The target is the alanine racemase N-terminal domain-containing protein from Limosilactobacillus reuteri.

Target sequence: MDKKHGELPADINWYMIGHLQRNKVKYIANYVTMIQSVDSLKLMNTIEKEGKKHDRIIPILIEVNVGEEESKFGVKPTLQDCMELAEASLQLPHVKLRGLMTSAPYYDDPEKTRPIFRRLRELRDKMNKQNDQLKLDVLSMGMTHDYEIAVEEGSTCVRVGTAIFCPRDYSNRQY

Starting nanobody, numbered sequentially rather than by an antibody scheme: DVQLQASGGGSVQAGGSLRLSCVASQNLESINFLGWYRQVPGSQRERVALIFVGLIRYAGSVEGRFTISRDNAKNSIYLQMNNLKPEDSAVYYCRAFKGPEYWGQGTQVTVSS

This is the structural model for those sequences.
Amino acid sequence: MDKKHGELPADINWYMIGHLQRNKVKYIANYVTMIQSVDSLKLMNTIEKEGKKHDRIIPILIEVNVGEEESKFGVKPTLQDCMELAEASLQLPHVKLRGLMTSAPYYDDPEKTRPIFRRLRELRDKMNKQNDQLKLDVLSMGMTHDYEIAVEEGSTCVRVGTAIFCPRDYSNRQY
Amino acid sequence: DVQLQASGGGSVQAGGSLRLSCVASQNLESINFLGWYRQVPGSQRERVALIFVGLIRYAGSVEGRFTISRDNAKNSIYLQMNNLKPEDSAVYYCRAFKGPEYWGQGTQVTVSS
């Protein structure tokens, strides 16, 4: 049984991790804590527009297809493709790029995910070195099967079962 | 730039208890990942326990016997080890990740039958 607080505050954190169609942004823009699935400039511009309507700076992550699976969402795992999107974010006052997200494939041996998580961390570090205005501090990687590997490789946000474990300061909400 | 100093190892009879300590040179509150690992000669280091943003996990072989904790006021991480067994004998290392990763120097635990 989940623990319940009868007076729980309205500041429940909502992370959008799954693929987000542009026409659905308006339904979450006024309450979403962070959108982790941004993989196009068009989506980012839609988030900017909705953030402006709600007078919010919406935190985002770029989703990167580190495994390079053809059927997966995310930008290519190259510095050039990630930097193009990241630098565009710096021109958008209602969007705040906080870092990167990836989902590793399922492996029977979760150790096989280690190179994928390492590559994402290294990509984040290269981006920060190339443009020190970015200051990317989030790596959202690791799920129920592989999160122990992900945290060892520097994950800052994991999904275990139905729960999401991220530092409390990822939320910019004031009470 | 984080330095970790491990201590508290020693020799103990099977069934006994030890408490390992690891003192950090910086405030631990901003560190998301803290862990204890152990290594027997000729083997790889194995994860014993971790703390990640409120998530605490143990290796199956120590669950129910070991407790990881931290005290931010003392900049310390602890491993309380109860009901020790000879197979728990190893060098124990603390670990922190704050961008770069940091390791303590290790502390020997020896459990005799």
């Amino acid at each position: 049984m989940d623990k319940k607080h009868g007076e729980l505050p309205a500041d429940i954190n909502w992370y959008m991790i799954g693929h987000l169609q542009r026409n659905k942004v308006k339904y979450i823009a006024n309450y979403v804590t962070m959108i982790q699935s941004v993989d196009s400039l068009k989506l980012m511009n839609t988030i900017e527009k909705e953030g402006k309507k709600h007078d919010r700076i919406i935190p985002i992550l770029i989703e990167v297809n580190v495994g390079e699976e053809e059927s997966k969402f995310g930008v290519k795992p190259t510095l050039q493709d990630c930097m193009e999107l990241a630098e565009a974010s710096l021109q958008l006052p209602h969007v705040k790029l906080r870092g990167l997200m990836t989902s590793a494939p399922y492996y029977d041996d979760p150790e096989k995910t280690r190179p994928i998580f390492r590559r994402l961390r290294e990509l984040r570090d290269k981006m920060n070195k190339q443009n020190d205005q970015l200051k990317l501090d989030v790596l959202s990687m690791g799920m129920t099967h592989d999160y122990e590997i992900a945290v060892e490789e520097g994950s800052t946000c994991v999904r275990v079962g139905t729960a999401i474990f991220c530092p409390r300061d990822y939320s910019n909400r004031q009470y | 730039d984080v330095q970790l100093q491990a201590s508290g190892g020693g020799s103990v009879q099977a069934g006994g208890s030890l408490r390992l300590s690891c003192v950090a040179s910086q405030n631990l509150e901003s560190i998301n990942f803290l862990g204890w690992y152990r290594q027997v000669p000729g083997s790889q280091r194995e994860r014993v326990a971790l703390i990640f943003v409120g998530l605490i996990r143990y290796a199956g072989s120590v669950e129910g016997r070991f407790t990881i904790s931290r005290d931010n006021a003392k900049n310390s991480i602890y491993l309380q080890m109860n009901n020790l067994k000879p197979e728990d004998s190893a060098v124990y290392y603390c670990r922190a990740f704050k961008g770069p990763e940091y390791w303590g120097q290790g502390t020997q635990v020896t459990v005799s039958s």

All structures and binding effects described here were predicted by computation, not measured.

Candidate 1 changed the binder's F to S at position 52 and L to A at 55 in CDR2, and F to Y at 97 in CDR3. F52 had rested on target V151, S155, T156 and V158, L55 on target Y147 and F165, and F97 on target G154. It ranked far worse than its parent, the starting design, and had no reliable placement. Shrinking both CDR2 side chains probably removed much of the hydrophobic contact.

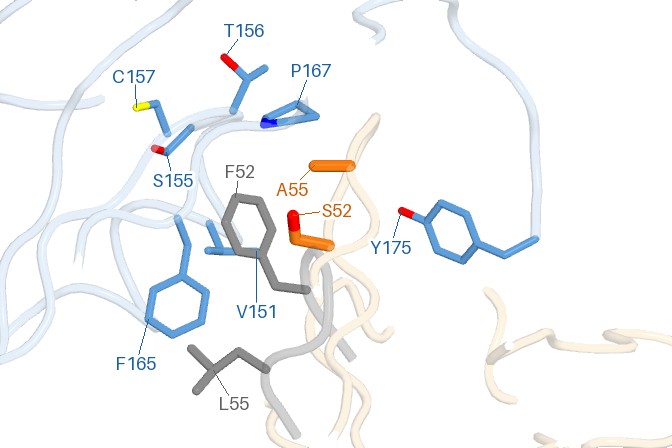
F to S at 52 and L to A at 55 near target V151, T156 and F165, with old side chains gray, new ones orange and target residues blue. Only one of the repeated predictions is pictured each time, with dashes for its possible hydrogen bonds; only those that persist from model to model count as bonds in the text.

Candidate 2 changed E to L at position 29 in CDR1, V to A at 53, G to E at 54 and P to E at 100. Only V53 had held steady contacts, with target C166 and P167. The set was predicted to improve binding and became the parent. L29 reached target Y170, E54 lay against target F165, and A53 kept target P167, which binder F52 now also met. E100 stayed free. The added packing may explain the gain, though no replacement was isolated.

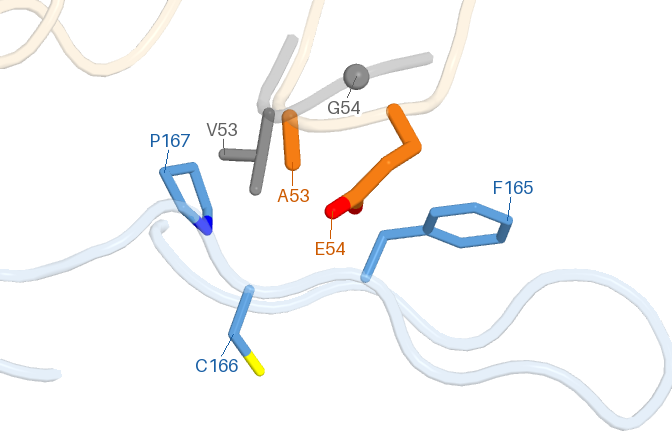
V to A at 53 and G to E at 54 beside target F165, C166 and P167.

Candidate 3 changed L to A at position 29, F to S at 33, L to Y at 55 and R to L at 95. L29 had touched target Y170, CDR1's F33 target V151 and E152, and L55 target Y147 and F165, while CDR3's R95 formed a salt bridge with target E152. The calculation strongly disfavored it and found no dependable pose. Lost charge pairing or crowding at 55 could have contributed.

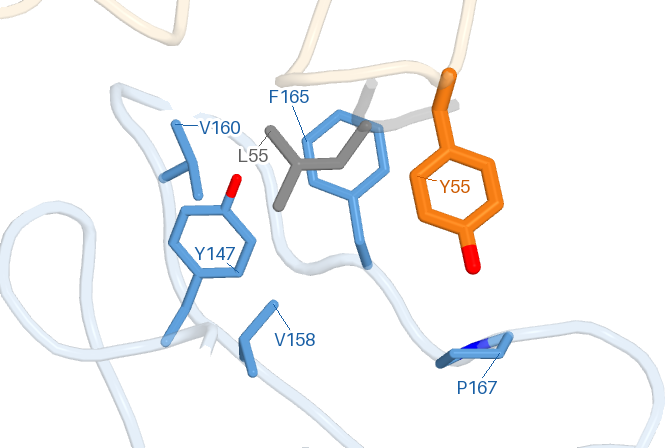
L to Y at 55 among target Y147, V160 and F165.

Candidate 4 changed F to I at position 33, F to A at 52, L to I at 55 and F to M at 97. F52 had spanned the target from V151 to P167, flanked by F33 and L55, and F97 had met target E153 and G154. Predicted binding was greatly impaired, and the complex was uncertain. Alanine probably could not fill the space left by the central ring.

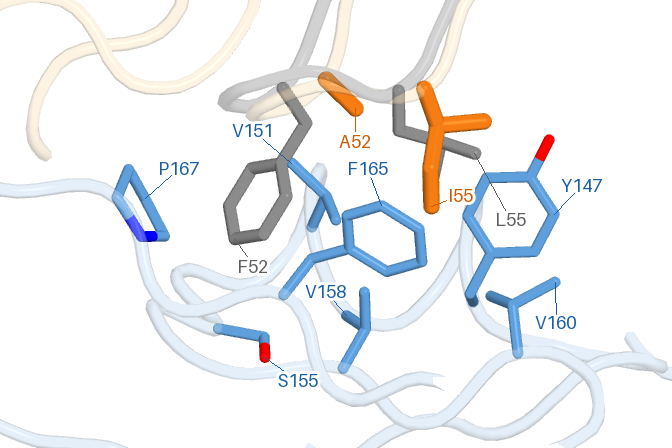
F to A at 52 and L to I at 55 near target Y147, V151, V158 and F165.

Candidate 5 changed F to Y at position 33, E to Y at 54 and L to I at 55. F33 had covered target V151 and E152, E54 target F165, and L55 target Y147 and F165. This ranked worse. Y33 and I55 kept those partners, but Y54 left F165 and only grazed target Y170. Binder R57 traded packing against target Y147 for a salt bridge with target E148, and binder R95 lost its own bridge. Looser CDR2 packing was a possible cause.

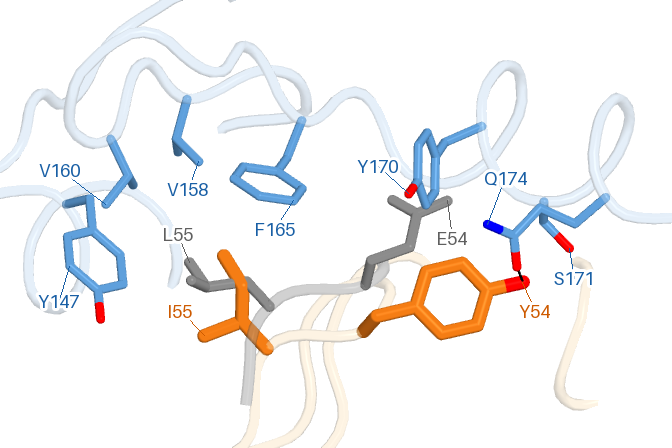
E to Y at 54 and L to I at 55 near target Y147, F165 and Y170.

Candidate 6 changed L to I at position 29, R to S at 95 and F to L at 97. The old residues had touched target Y170, E152 and the E153–G154 pair, respectively. The combination was expected to hurt badly and yielded no trustworthy complex. As in candidate 3, removing R95 took a positive charge away from an acidic patch, which may have mattered.

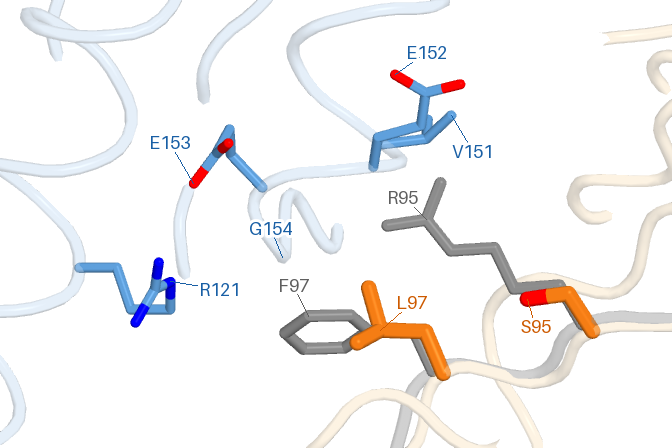
R to S at 95 and F to L at 97 beside target E152, E153 and G154.

Candidate 7 changed F to W at position 52, A to T at 53, L to F at 55 and F to W at 97. The CDR2 residues had covered a surface including target Y147, V158, F165 and P167, and F97 had lain by target G154. It ranked far below the parent, with its position unresolved. Every side chain grew, suggesting overcrowding.

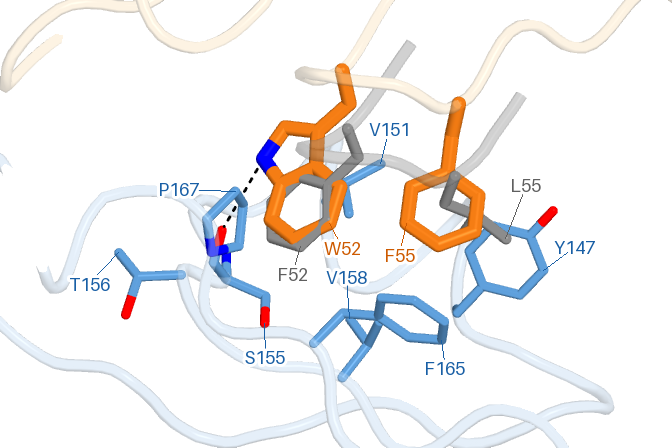
F to W at 52 and L to F at 55 near target Y147, V158, F165 and P167.

Candidate 8 changed L to M at position 29, F to Y at 52, L to S at 55 and R to I at 57. L29 had touched target Y170, F52 and L55 had shared target F165, and CDR2's R57 had hydrogen-bonded to target Y147. It was heavily disfavored, and no convincing pose emerged. Hydroxyl groups at 52 and 55 may have suited this mostly nonpolar surface poorly.

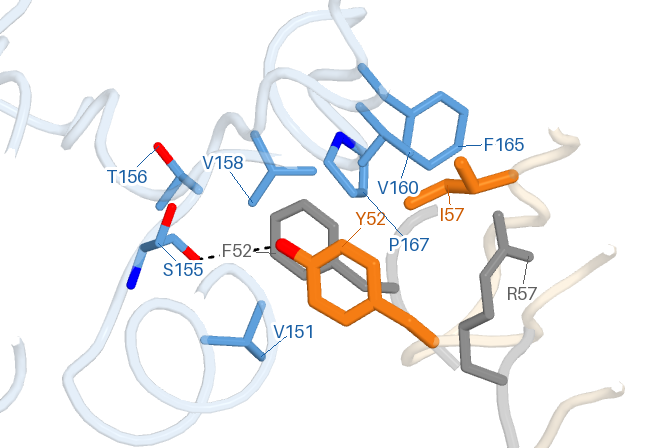
F to Y at 52 and R to I at 57, with target V151, V158, V160 and F165.

Candidate 9 changed I to F at position 31 in CDR1, R to S at 57 and F to Q at 97. I31 had lacked a steady partner, R57 had bonded to target Y147, and F97 had touched target E153 and G154. The calculation favored it, making it the parent. S57 hydrogen-bonded to target E148 and Q97 to the backbone of target V151, while F31 stayed free. Binder A53 gained target F165, and binder L55 gained target V160. Closer CDR2 seating may have outweighed the lost salt bridges from binder R47 to target E148 and binder R95 to target E152.

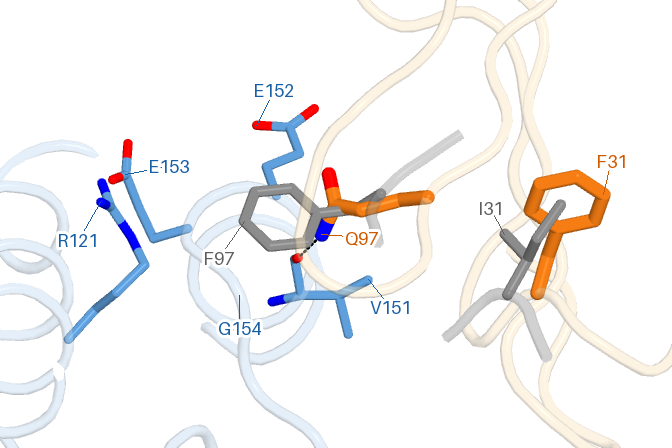
F to Q at 97 and I to F at 31, with target V151, E152 and G154.

Candidate 10 changed F to L at position 31, F to L at 52 and A to D at 53. F31 had been free, F52 had touched target V151, T156, V158, F165 and P167, and A53 target F165 and P167. Predicted binding fell sharply. The binder moved, L52 met only target Y147 and F165, and D53 lost P167. Framework Y37 also lost its hydrogen bond to target E152. Leucine apparently could not match the ring's coverage, and aspartate may have been costly to bury.

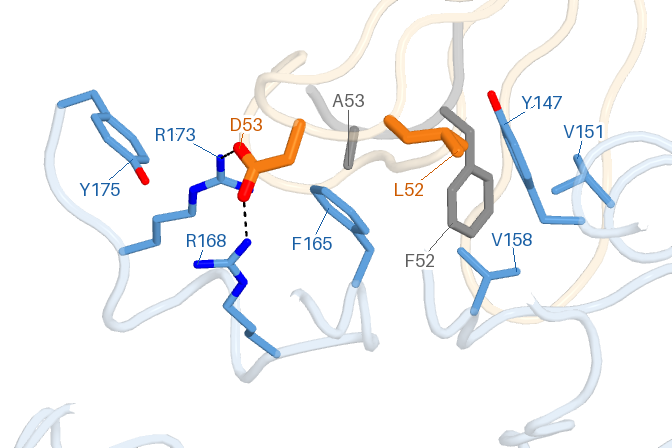
F to L at 52 and A to D at 53 near target Y147, V151, V158 and F165.

Candidate 11 changed L to R at position 29, S to T at 30, A to P at 53 and L to V at 55. L29 and S30 had no steady partners in this parent, whereas A53 had touched target F165 and P167, and L55 target Y147, V160 and F165. It ranked worse. In an altered pose, R29 met target Y175 but approached the like-charged target R173, P53 merely brushed P167, and V55 fell short of V160. Repulsion and thinner packing were both plausible causes.

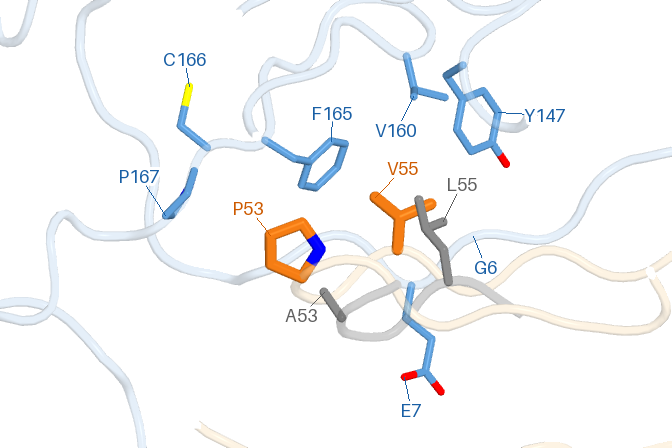
L to V at 55 and A to P at 53 near target Y147, V160, F165 and P167.

Candidate 12 changed F to I at position 33, E to P at 54, I to P at 56 and S to D at 57. F33 had touched target V151 and E152, E54 target F165, I56 target Y147 lightly, and S57 target E148. It was predicted to impair binding severely and could not be placed reliably. The prolines may have distorted CDR2, and aspartate would tend to repel E148.

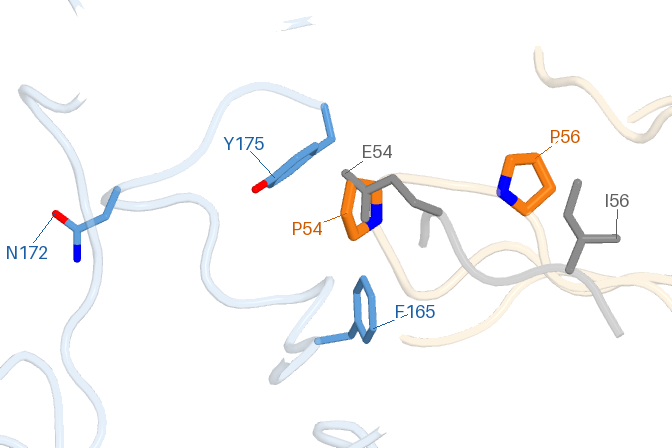
E to P at 54 and I to P at 56, with target F165, N172 and Y175.

Candidate 13 changed S to H at position 30, E to K at 54 and L to F at 55. S30 had been free, E54 had leaned on target F165, and L55 on target Y147, V160 and F165. It ranked much worse. H30 and K54 held no steady contacts, F55 missed V160, and binder A53 lost F165. The larger ring may have pushed CDR2 outward.

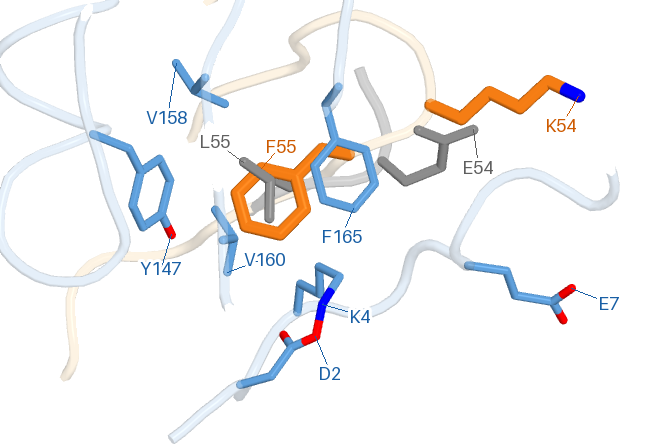
L to F at 55 and E to K at 54 near target Y147, V160 and F165.

Candidate 14 changed F to A at position 33, Q to F at 97 and E to S at 101. F33 had covered target V151 and E152, Q97 had bonded to the V151 backbone, and E101 had been free. These replacements were expected to help and were carried forward. A33 only skimmed V151, but F97 now lay on E152 and binder L50 reached V151, while S101 stayed free. Removing one ring may have made room for the other.

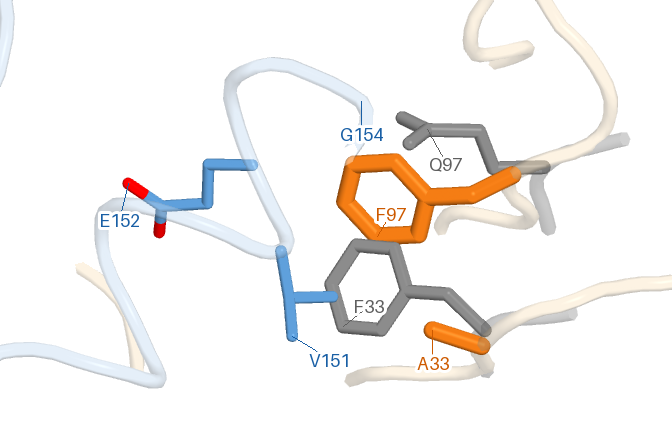
Q to F at 97 and F to A at 33 beside target V151, E152 and G154.

Candidate 15 changed F to I at position 31, N to L at 32, A to R at 33 and A to V at 53. F31 had been free, N32 had hydrogen-bonded to target R168, A33 had skimmed target V151, and A53 had touched target F165 and P167. The calculation strongly disfavored it. L32 found target P167, R173 and Y175, and R33 bonded to the backbone of target G154 and S155. However, the binder was displaced, V53 lost F165, and binder L55 lost target V160. The CDR1 gains seemingly came at CDR2's expense.

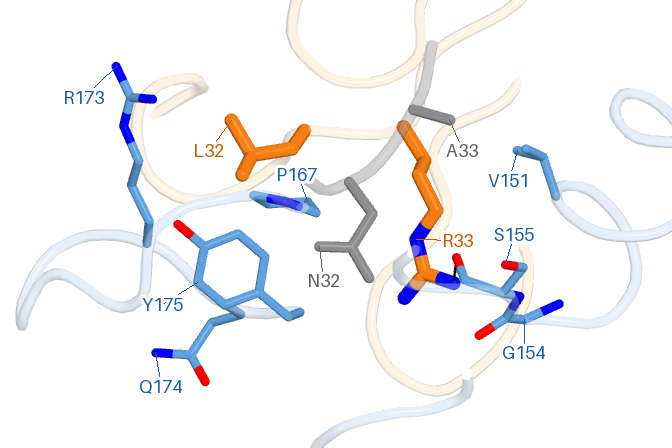
N to L at 32 and A to R at 33 near target V151, G154, S155 and P167.

Candidate 16 changed L to F at position 55, S to T at 57 and F to Y at 97. L55 had touched target Y147, V160 and F165, S57 target E148, and F97 target E152. It ranked far worse. F55 and Y97 kept the same partners, and T57 switched its hydrogen bond to Y147. Such modest contact changes did not explain so large a drop.

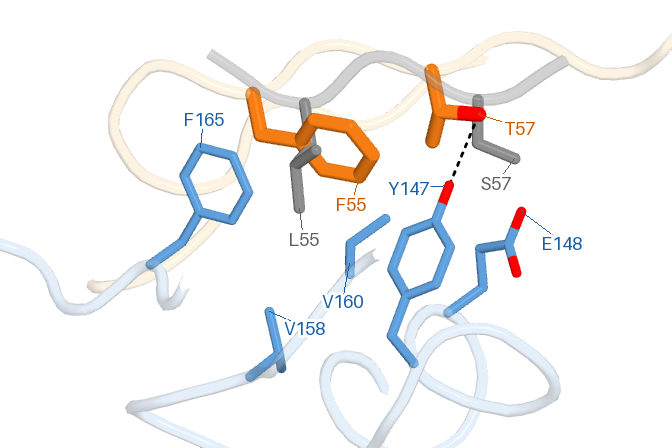
L to F at 55 and S to T at 57 near target Y147, E148, V160 and F165.

Candidate 17 changed F to L at position 31, A to G at 33 and K to R at 98. Only A33 had touched the target, lightly at V151. Predicted binding was essentially unchanged, so the parent stayed. L31 grazed target R168, G33 and R98 were free, and binder F97 gained V151. These side chains probably contributed little directly.

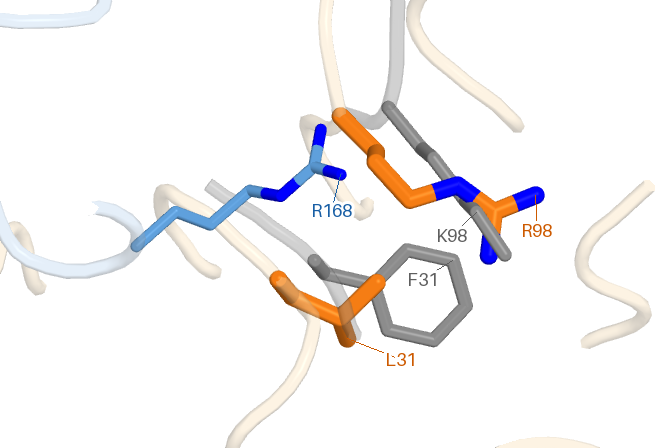
K to R at 98 and F to L at 31, with target R168.

Candidate 18 changed F to Q at position 31, N to T at 32 and S to R at 57. F31 had been free, while N32 and S57 had hydrogen-bonded to target R168 and E148, respectively. It ranked worse. R57 formed a salt bridge with E148, touched target Y147 and bonded to the backbone of target T144, but T32 made only glancing contacts and Q31 none. Losing the R168 bond may have outweighed the gains.

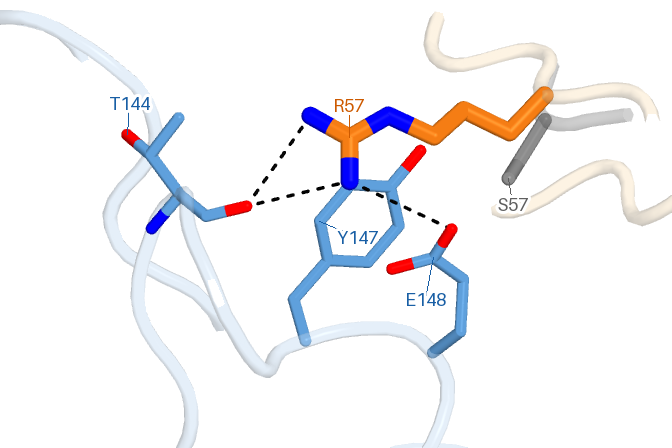
S to R at 57 beside target T144, Y147 and E148.

Candidate 14 was the best overall, ranking far better than the start with a confidently predicted interface. It carried L29, F31, A33, A53, E54, S57, E100 and S101, with position 97 back at its original F.

Final sequence: DVQLQASGGGSVQAGGSLRLSCVASQNLLSFNALGWYRQVPGSQRERVALIFAELISYAGSVEGRFTISRDNAKNSIYLQMNNLKPEDSAVYYCRAFKGESYWGQGTQVTVSS

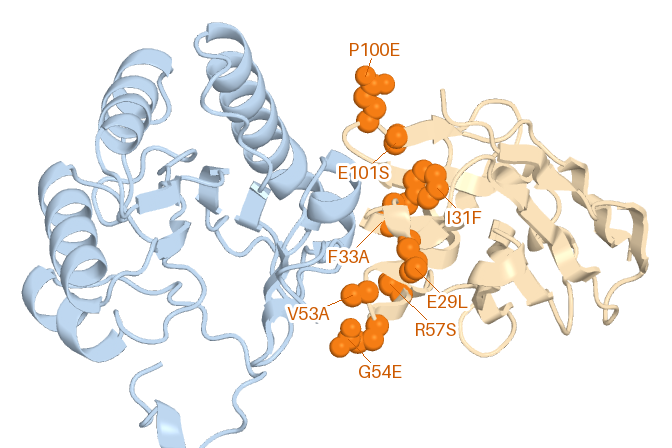
The final complex, with the target pale blue, the binder pale orange and side chains that differ from the start as orange spheres.

The predictions favored a binder whose CDR2 closely fitted the target's hydrophobic surface of Y147, V151, V158, V160, F165 and P167. That meant phenylalanine at 52 and leucine at 55, supported by L50, a small alanine at 53 and glutamate at 54. Every candidate that replaced F52 or L55 ranked worse, although all carried other replacements too.

Around this core, the predictions favored polar partners: binder S57 for target E148, framework Y37 and R47 for target E152, and binder N32 for target R168. Phenylalanine at 97 worked alongside a small residue at 33, and positions 31 and 98 looked tolerant. Keeping R95 appeared prudent, although its salt bridge was dispensable. The things to avoid were larger, smaller or more polar side chains at 52 and 55, prolines in CDR2, an acid facing target E148, and new peripheral contacts that drew CDR2 away from target V160 and F165.